Q: A tryptophan sits in a loop at this site, with prolines nearby. What is the target, and what is the starting binder?

A: The target is a lipoprotein from an unclassified Streptomyces, possibly just one domain, and the binder is an antibody Fv. Every structure and outcome here is computed, with no experiment to confirm it.

Q: Here are the sequences, numbered sequentially along each chain rather than by an antibody scheme.

Target: MGRQHGVRTGLTVGAAVLALLAGGCGGSDSDAESKSTYDKKAKTQQIGTAGGECPLPVAFDIPASWKISTPEDAENPPAVGTAVKICGLDARHGGTAGSFELYHQPWQATSARSALEQFVAWDKRYRGVEDVVYRDTKMGPYEAVELSYTALNEVLDHDQKRTQIGFRTPKGLVVIDIHAMDPVDHDALLPEVDRIKDTLKEA

Starting binder: VH: QVQLVQSGAEVKKPGASVKVSCKASGYTSRFSSVNWVRQAPGQGLEWMGLIAPLFGNINYAQKLQGRVTMTTDTSTSTAYMELRSLRSDDTAVYYCARLDFFDMRFYWGQGTLVTVSS VL: DIQMTQSPSSLSASVGDRVTITCKASQNIEDSLGWYQQKPGKAPKRLIYSASYLLSGVPSRFSGSGSGTEFTLTISNLQPEDFATYYCQQDYEFPYTFGQGTKLEIK

Here is the predicted structure of the unmutated complex.
Amino acid sequence: MGRQHGVRTGLTVGAAVLALLAGGCGGSDSDAESKSTYDKKAKTQQIGTAGGECPLPVAFDIPASWKISTPEDAENPPAVGTAVKICGLDARHGGTAGSFELYHQPWQATSARSALEQFVAWDKRYRGVEDVVYRDTKMGPYEAVELSYTALNEVLDHDQKRTQIGFRTPKGLVVIDIHAMDPVDHDALLPEVDRIKDTLKEA
Amino acid sequence: QVQLVQSGAEVKKPGASVKVSCKASGYTSRFSSVNWVRQAPGQGLEWMGLIAPLFGNINYAQKLQGRVTMTTDTSTSTAYMELRSLRSDDTAVYYCARLDFFDMRFYWGQGTLVTVSS
Amino acid sequence: DIQMTQSPSSLSASVGDRVTITCKASQNIEDSLGWYQQKPGKAPKRLIYSASYLLSGVPSRFSGSGSGTEFTLTISNLQPEDFATYYCQQDYEFPYTFGQGTKLEIK
């Protein structure tokens, strides 16, 4: 068997803090099956396939309006620890000033937790970091770890929210780095993580 | 479609070095590693190490630290394994094996016999 | 280094039989284990990765199971082409290590 399902009921409240409010007063429209705060009627594109612009161990859907970018130096892509940046998914044309930055590394000894520690370590080295929280969760069939923290911004009047989700697959580790300068844009991206969870499959 | 062709058999004296080449033809993905595995006559498989240039990863078996160097030349699609200070117990067939990280399949060279004798 | 111990070291079986080969790791390797087949004079061939995932083209009579420290390769309905030497390998942490091998012979 691949990864075992966690028997723990992970706390997902943080990831869905700005989630769609379903139900409320008696006349409210609610979708009983929906945990999602993303637009299920939006046109989508699939990324992660081996022949595509952003090859990964997994494939999943993102809005069709988002743009895919690849590292300018294909022979020396950006890396965080052992994880190498494969591509970015720019949400700007979908109305949100932010992106998902996607990383992969094929080595099994690196746990999701230890890989995420490298992401926060980078920010600790070059800026201050506060409110570091690790939370167990799932990405499709895979056990995952979510890291969230506040990175201090000495230039702007506000700090930056950072969220990464790491998960191991039989083909290696994937990290999704949710990146936005403005906390409002960061939070606006979180519902699209649910689309990834709902559409994730082996590539 | 992918073929790995290794350099020919070699006979060496103790104390010498050997450098085995492994040339890939056909399509190869940057998302791969080249592993080196050897097999002494009548014995099992021994992992020697790997190199994955895109990921900046080179790792060797502990027993071979200090005696082995693995390199690649992207312009010729060729990987190399050099083993120094040869001993008689280094007599083996040496295999290169490319692991594609997306299909998880190994593509093997034909093997190179290295004989170390006085 | 993580030691991988296979058992048995050899076994004899007939066409149509079901055989099981075991592999024990000296420490927890989760499911980071591959199974390889090698015929005399040939390079090895990977059959299974991540303990239980069959490579495309490998017959479904091969199956792998286990996690942690104990793993099995099961071959059902043995065919003449299955008589070979089988190796497990951990790819949990460097340096990677093979088991000693299990020779499967025709009875």
């Amino acid at each position: 068997m691949g990864r075992q399902h966690g028997v723990r009921t992970g706390l997902t409240v943080g990831a869905a803090v700005l989630a769609l409010l379903a139900g409320g007063c008696g006349g409210s429209d609610s979708d009983a099956e929906s945990k999602s705060t993303y637009d299920k009627k939006a046109k989508t594109q699939q990324i992660g396939t081996a022949g595509g612009e952003c090859p990964l161990p997994v494939a999943f859907d993102i809005p069709a309006s988002w743009k895919i970018s690849t590292p300018e130096d294909a022979e020396n892509p950006p890396a965080v620890g052992t994880a190498v940046k494969i591509c970015g998914l720019d949400a700007r044309h979908g109305g949100t000033a932010g992106s998902f930055e996607l990383y992969h590394q094929p080595w099994q000894a690196t746990s999701a937790r230890s890989a995420l520690e490298q992401f926060v370590a980078w920010d600790k080295r070059y800026r201050g970091v506060e409110d570091v929280v690790y939370r167990d969760t799932k990405m499709g069939p895979y056990e995952a770890v979510e890291l969230s923290y506040t990175a201090l911004n000495e230039v702007l009047d506000h700090d930056q929210k950072r969220t990464q989700i790491g998960f191991r697959t039989p083909k290696g580790l994937v990290v999704i780095d949710i990146h936005a300068m403005d906390p409002v844009d960061h939070d606006a991206l979180l519902p699209e993580v649910d689309r990834i969870k709902d559409t994730l499959k082996e590539a | 479609q992918v073929q790995l062709v290794q350099s020919g058999a070699e006979v060496k004296k103790p104390g010498a070095s050997v450098k085995v080449s492994c040339k890939a033809s056909g399509y190869t993905s940057r998302f791969s590693s080249v592993n080196w595995v050897r097999q002494a006559p009548g014995q099992g498989l021994e992992w020697m190490g790997l190199i994955a240039p895109l990921f900046g990863n080179i790792n060797y078996a502990q027993k071979l630290q200090g005696r082995v160097t693995m390199t690649t030349d992207t312009s010729t699609s060729t990987a190399y394994m050099e083993l120094r200070s040869l001993r008689s117990d280094d007599t083996a067939v040496y295999y290169c094996a490319r692991l594609d990280f997306f299909d998880m399949r190994f593509y093997w060279g034909q093997g190179t016999l290295v004989t170390v004798s006085s | 280094d993580i030691q991988m111990t296979q058992s048995p070291s050899s076994l004899s079986a007939s066409v149509g039989d079901r055989v099981t080969i075991t592999c024990k790791a000296s420490q927890n390797i989760e499911d980071s284990l591959g199974w390889y087949q090698q015929k005399p004079g040939k390079a090895p061939k990977r059959l299974i990765y991540s303990a239980s995932y069959l490579l495309s083209g490998v017959p479904s009579r091969f199956s792998g199971s286990g996690s942690g420290t104990e793993f099995t390769l099961t071959i059902s309905n043995l065919q003449p082409e299955d008589f070979a030497t089988y190796y497990c390998q951990q790819d949990y942490e460097f340096p990677y290590t093979f088991g000693q091998g299990t020779k499967l012979e025709i009875k």

The first mutant is heavy-chain R30F+A52V. In CDR-H1, R30 hydrogen-bonds to the backbone of target A74; in CDR-H2, A52 lies against that tryptophan, W107. What happens?

A: By the model, it is much less likely to bind than the start, which remains the running best. No reliable pose emerges. Phenylalanine cannot make arginine's hydrogen bond, and valine may crowd W107; either could be responsible.

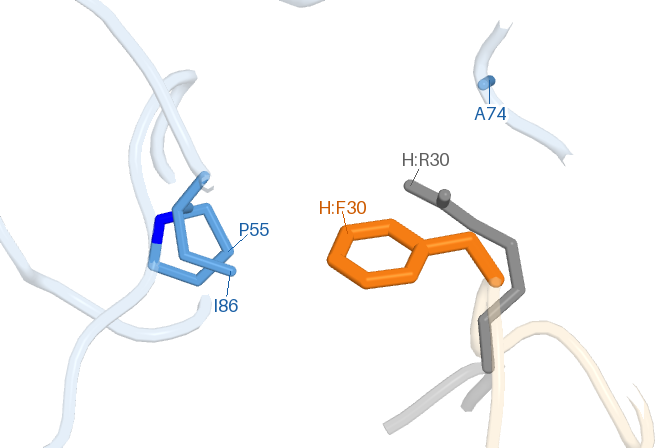
Heavy-chain R30F overlaid on the earlier pose near target P55, A74 and I86, with the old side chain gray, the new one orange and target residues blue. Each close-up shows one of several predicted models, with close polar atoms joined by dashes; the text follows the consensus of the predictions, so the two can differ.

Q: What about heavy-chain F102L+light-chain E30R? F102, in CDR-H3, touches target P55, L56 and H104, and its backbone hydrogen-bonds to K171. E30, in CDR-L1, forms a salt bridge with target R168.

A: The model rates this more likely to bind, so both mutations enter the running best. L102 keeps those contacts except H104. R30 hydrogen-bonds to the target's Q108 backbone, despite the like charge of R168 nearby. Light-chain Y49 and S50 gain hydrogen bonds to target E202 and the P170 backbone. Together, these bonds may outweigh the lost salt bridge.

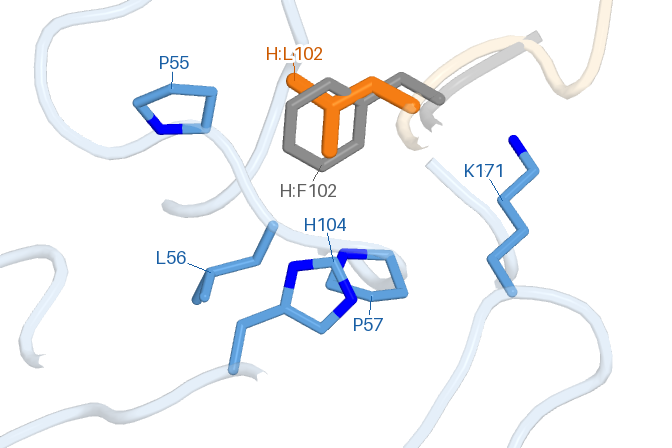
Heavy-chain F102L with target P55, L56, P57, H104 and K171.

Q: And heavy-chain F55L+F101Y? F55, in CDR-H2, covers target V84, Q105, P106 and W107; F101, in CDR-H3, meets P106 and W107.

A: Predicted binding becomes less likely, and neither mutation is kept. Y101 retains both partners, but L55 loses Q105, and heavy-chain F31 loses target P55. Leucine may cover too little surface, though the added hydroxyl could also contribute.

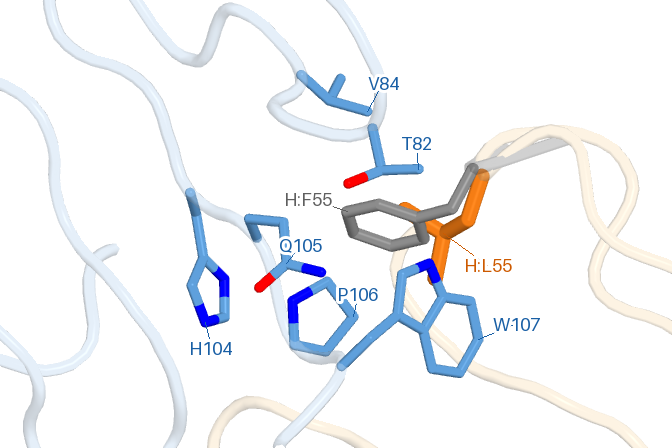
Heavy-chain F55L with target V84, Q105, P106 and W107.

Q: Take heavy-chain A52K+light-chain Y92D. A52 adjoins W107, while Y92, in CDR-L3, rests on target Q108 and A109, with a backbone-to-backbone hydrogen bond to A109.

A: This mutant is far less likely to bind, by the model, and its placement is uncertain. A long, charged lysine may not fit beside W107, and aspartate offers little packing surface. Their effects cannot be separated.

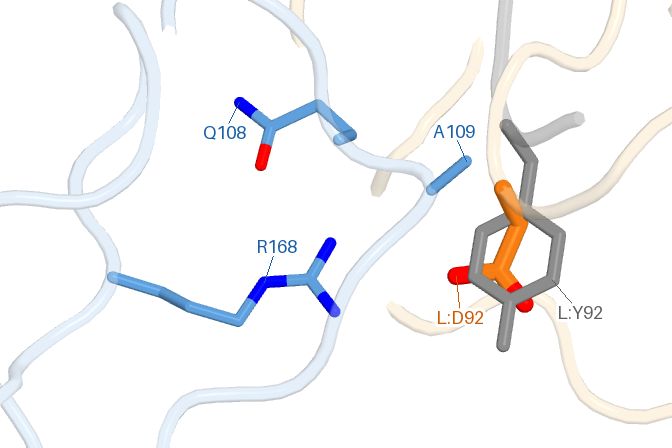
Light-chain Y92D with target Q108, A109 and R168.

Q: Heavy-chain D103, in CDR-H3, only grazes target K171. What does D103G do?

A: It makes binding much less likely in the model, leaving no dependable pose. So faint a contact does not explain that. Glycine may loosen the loop that positions heavy-chain F101 and L102.

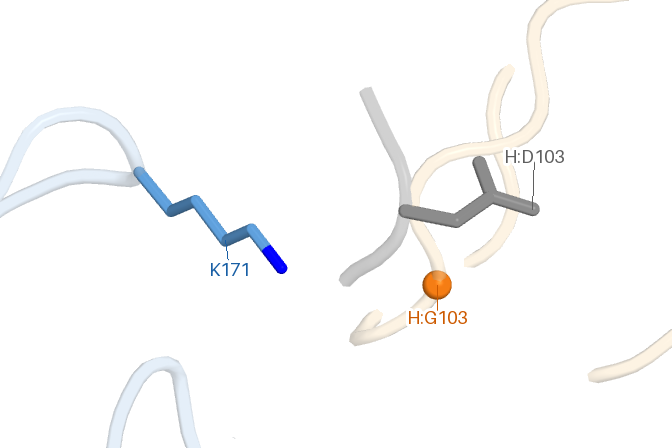
Heavy-chain D103G overlaid on the earlier pose near target K171.

Q: Light-chain Y96, in CDR-L3, just brushes target W107. How does Y96R fare?

A: The model finds it far less likely to bind and cannot place it confidently. Direct contact explains little; arginine may bring an unwelcome charge into the nonpolar surroundings of W107 or disturb how the antibody chains meet.

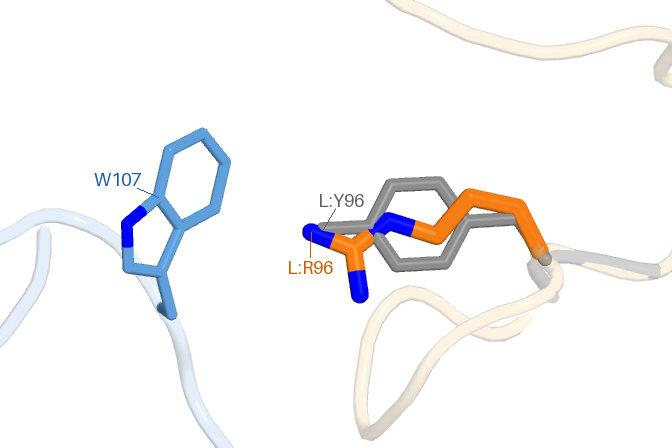
Light-chain Y96R overlaid on the earlier pose near target W107.

Q: What about light-chain Y92F, at the tyrosine lying on target Q108 and A109?

A: It is about as likely to bind, by the model, so Y92 stays. Phenylalanine preserves the packing and the backbone hydrogen bond, suggesting that the hydroxyl is dispensable.

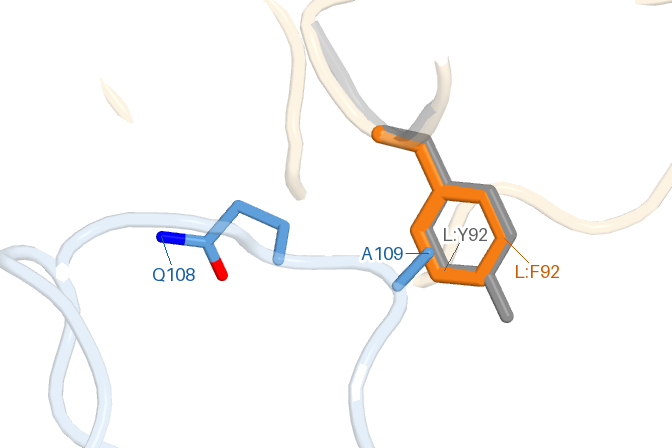
Light-chain Y92F with target Q108 and A109.

Q: Consider heavy-chain L54F+N57E, both in CDR-H2. L54 touches target P77, and N57 touches W107.

A: Binding is more likely, by the model, and both join the running best. F54 reaches target V84 and I86 as well as P77, while E57 stays against W107. Heavy-chain F55 gains target H104, and light-chain R30 adds a hydrogen bond to Q108. Heavy-chain R30 loses its bond to A74, and light-chain Y49 its contacts with K171 and E202. The ring plausibly fills a hydrophobic patch better, but neither mutation is tested alone.

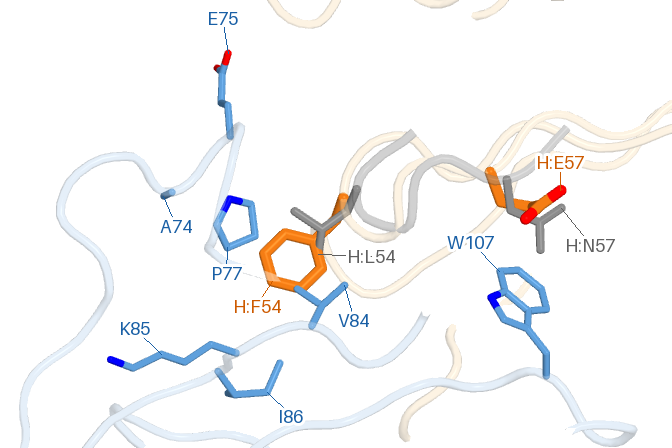
Heavy-chain L54F+N57E with target P77, V84, I86 and W107.

Q: Heavy-chain F101 sits against target P106 and W107. What comes of F101I?

A: A mutant much less likely to bind, by the model, with no trustworthy pose. Isoleucine is still hydrophobic, so shape probably matters: a branched side chain cannot offer a flat face to proline and tryptophan.

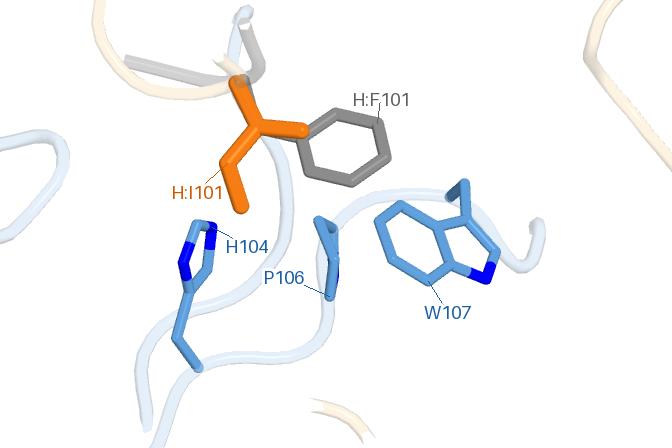
Heavy-chain F101I with target H104, P106 and W107.

Q: And light-chain Y49D+Y92G? Framework residue Y49 now only skims target P170 and K171; Y92 still meets Q108 and A109.

A: The predicted chance of binding falls sharply, and no clear arrangement forms. Aspartate replaces a ring with a charge beside P170, while glycine may loosen the backbone that bonds to A109. Either could matter.

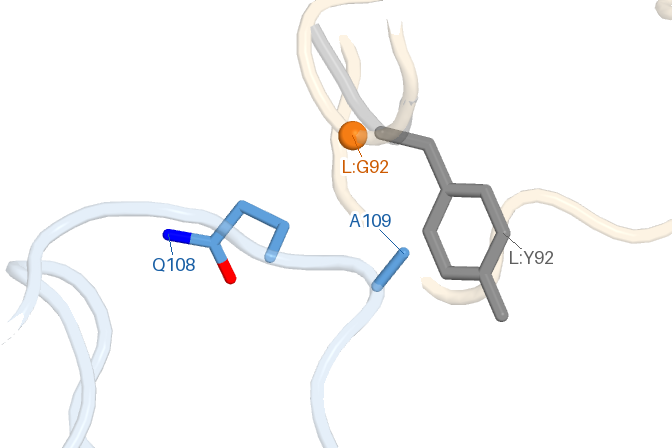
Light-chain Y92G overlaid on the earlier pose near target Q108 and A109.

Q: Heavy-chain F55 now lies across target V84, H104, Q105 and P106. What does F55Y change?

A: The model makes it more likely to bind, and it becomes the running best. Tyrosine keeps those contacts and adds a hydrogen bond to H104. The likely benefit is a hydroxyl that finds a partner without sacrificing ring packing.

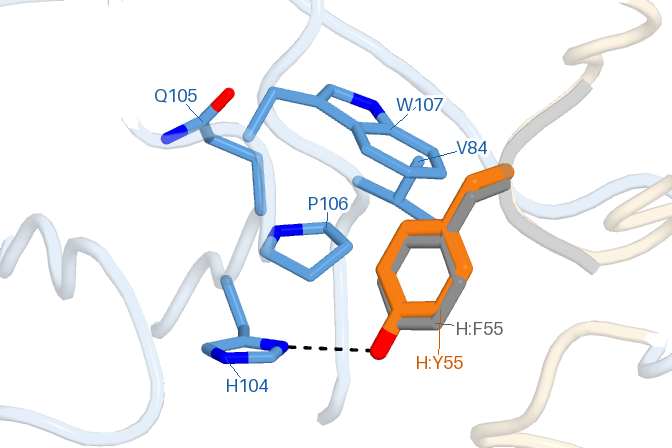
Heavy-chain F55Y with target V84, H104, Q105 and P106.

Q: How about heavy-chain L102E+light-chain Y49L? L102 nestles against target P55, L56 and P57, its backbone bonded to K171, and Y49 rests on P170.

A: This pair is far less likely to bind, by the model, with no settled pose. Burying glutamate against a nonpolar patch is probably costly, and losing the ring beside P170 may add to that.

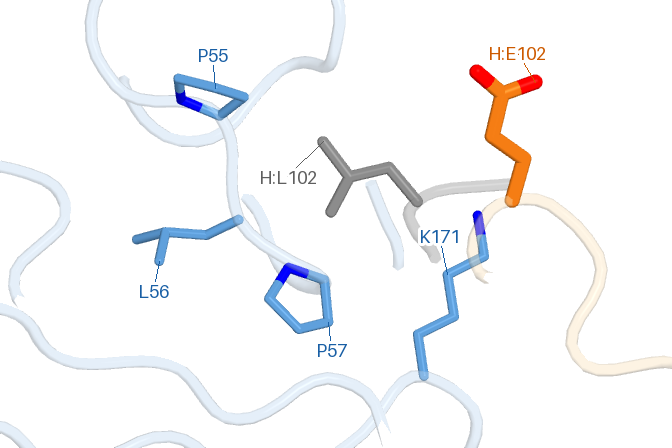
Heavy-chain L102E with target P55, L56, P57 and K171.

Q: What if light-chain Y92K replaces the ring on target Q108 and A109?

A: The modelled likelihood of binding is essentially unchanged, and Y92 stays. Lysine loses the packing but retains the backbone hydrogen bond to A109, which suggests that the main chain matters more here than the ring.

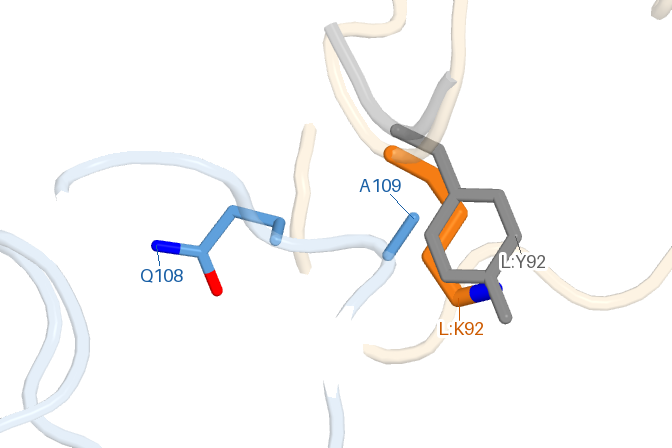
Light-chain Y92K with target Q108 and A109.

Q: Take heavy-chain F31M+L102I. F31, in CDR-H1, touches target P55 and I86; L102 touches P55, L56 and P57.

A: By the model, it is neither more nor less likely to bind to any real degree, so the running best stands. M31 keeps both partners and adds target H104. I102 trades P57 for target A50 and keeps the K171 bond. Both positions seem to accept other hydrophobic shapes, at least together.

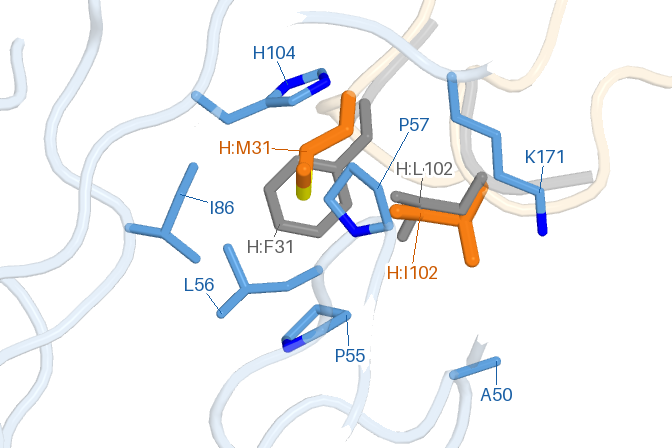
Heavy-chain F31M+L102I with target A50, P55, L56, P57, I86 and H104.

Q: And heavy-chain L50P+F101D? L50, in CDR-H2, contacts target W107, as does F101, which also meets P106.

A: Binding becomes much less likely in the model, and the pose is unresolved. Proline may distort the antibody's strand, and aspartate puts a charge where a ring sat. The F101I result makes position 101 a suspect without clearing L50P.

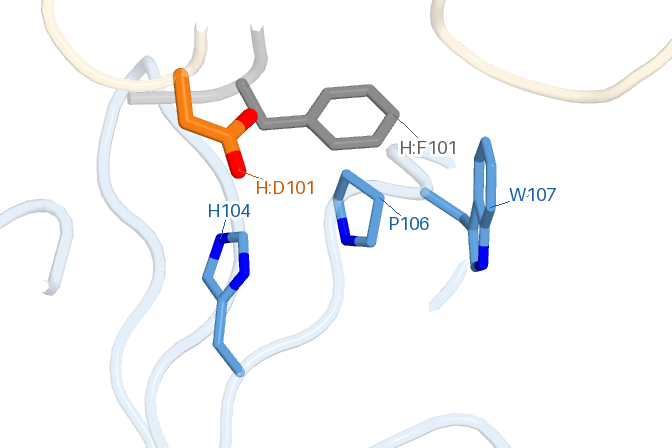
Heavy-chain F101D overlaid on the earlier pose near target H104, P106 and W107.

Q: What about heavy-chain F54L+light-chain R30L? F54 spans target P77, V84 and I86, and R30 hydrogen-bonds to Q108.

A: The model judges it far less likely to bind and gives no convincing pose. Leucine at 54 probably covers less, and at 30 it cannot make arginine's hydrogen bonds. Earlier designs dock with heavy-chain L54, which casts suspicion on R30L or the combination.

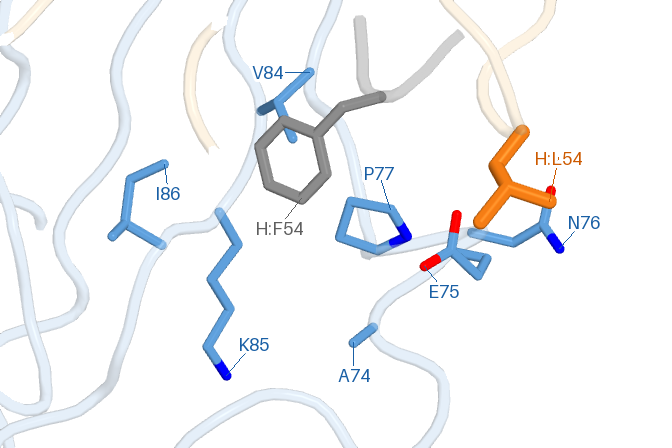
Heavy-chain F54L overlaid on the earlier pose near target P77, V84 and I86.

Q: Light-chain Y49 rests on target P170. What does Y49L do alone?

A: It is less likely to bind, by the model, and is not kept. L49 makes no lasting target contact, and light-chain S50 and Y53 lose their hydrogen bond and packing, respectively, with P170. The ring seems to support its neighbors. The steeper fall with heavy-chain L102E added suggests that glutamate carries its own cost.

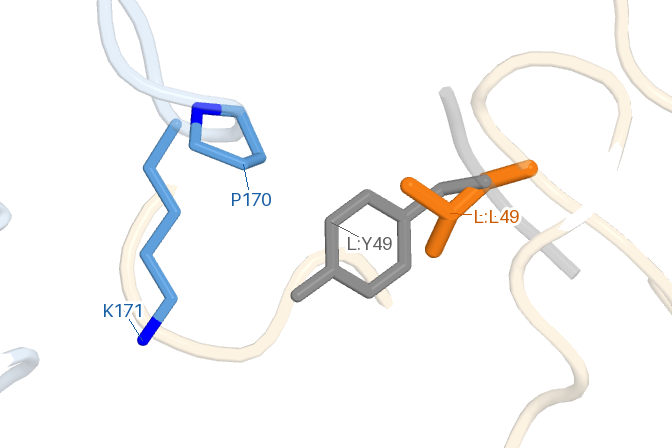
Light-chain Y49L with target P170 and K171.

Q: Which design is best overall?

A: The one with heavy-chain L54F+F55Y+N57E+F102L and light-chain E30R. By the model, it is far more likely to bind than the start, with a confidently predicted interface.

Final binder: VH: QVQLVQSGAEVKKPGASVKVSCKASGYTSRFSSVNWVRQAPGQGLEWMGLIAPFYGEINYAQKLQGRVTMTTDTSTSTAYMELRSLRSDDTAVYYCARLDFLDMRFYWGQGTLVTVSS VL: DIQMTQSPSSLSASVGDRVTITCKASQNIRDSLGWYQQKPGKAPKRLIYSASYLLSGVPSRFSGSGSGTEFTLTISNLQPEDFATYYCQQDYEFPYTFGQGTKLEIK

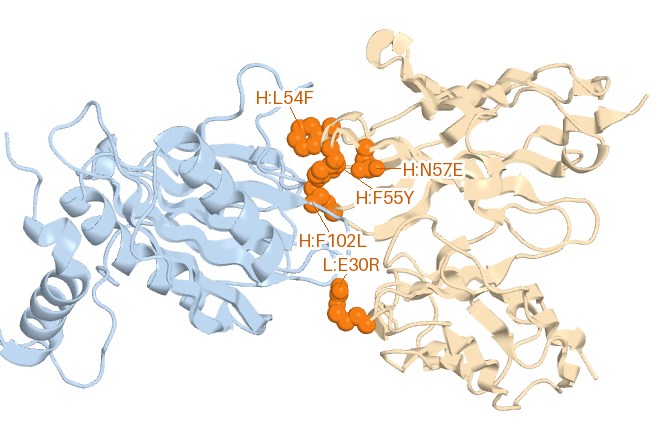
The whole final complex, with the target pale blue, the binder pale orange and side chains that differ from the start as orange spheres.

Q: What does this target want from a binder?

A: The predictions favor a largely nonpolar cradle for target P106 and W107: a phenylalanine ring at heavy-chain 101, alongside heavy-chain L50, small A52 and light-chain F94. They favor tyrosine at heavy-chain 55 to bond with target H104. On evidence from paired mutations, they also favor an aromatic at heavy-chain 54 over target P77, V84 and I86, and hydrophobic side chains at heavy-chain 31 and 102 around target P55.

On the light chain, they favor tyrosine at 49 against target P170 and, less certainly, arginine at 30 to bond with Q108. Position 92 accepts tyrosine, phenylalanine or lysine, each keeping the backbone bond to A109.

They disfavor isoleucine at heavy-chain 101, glycine at heavy-chain 103 and arginine at light-chain 96, though the original residues at those last two positions hardly touch the target. Larger side chains at heavy-chain 52 and acidic ones at heavy-chain 101 or 102 also look risky, but appear only in pairs.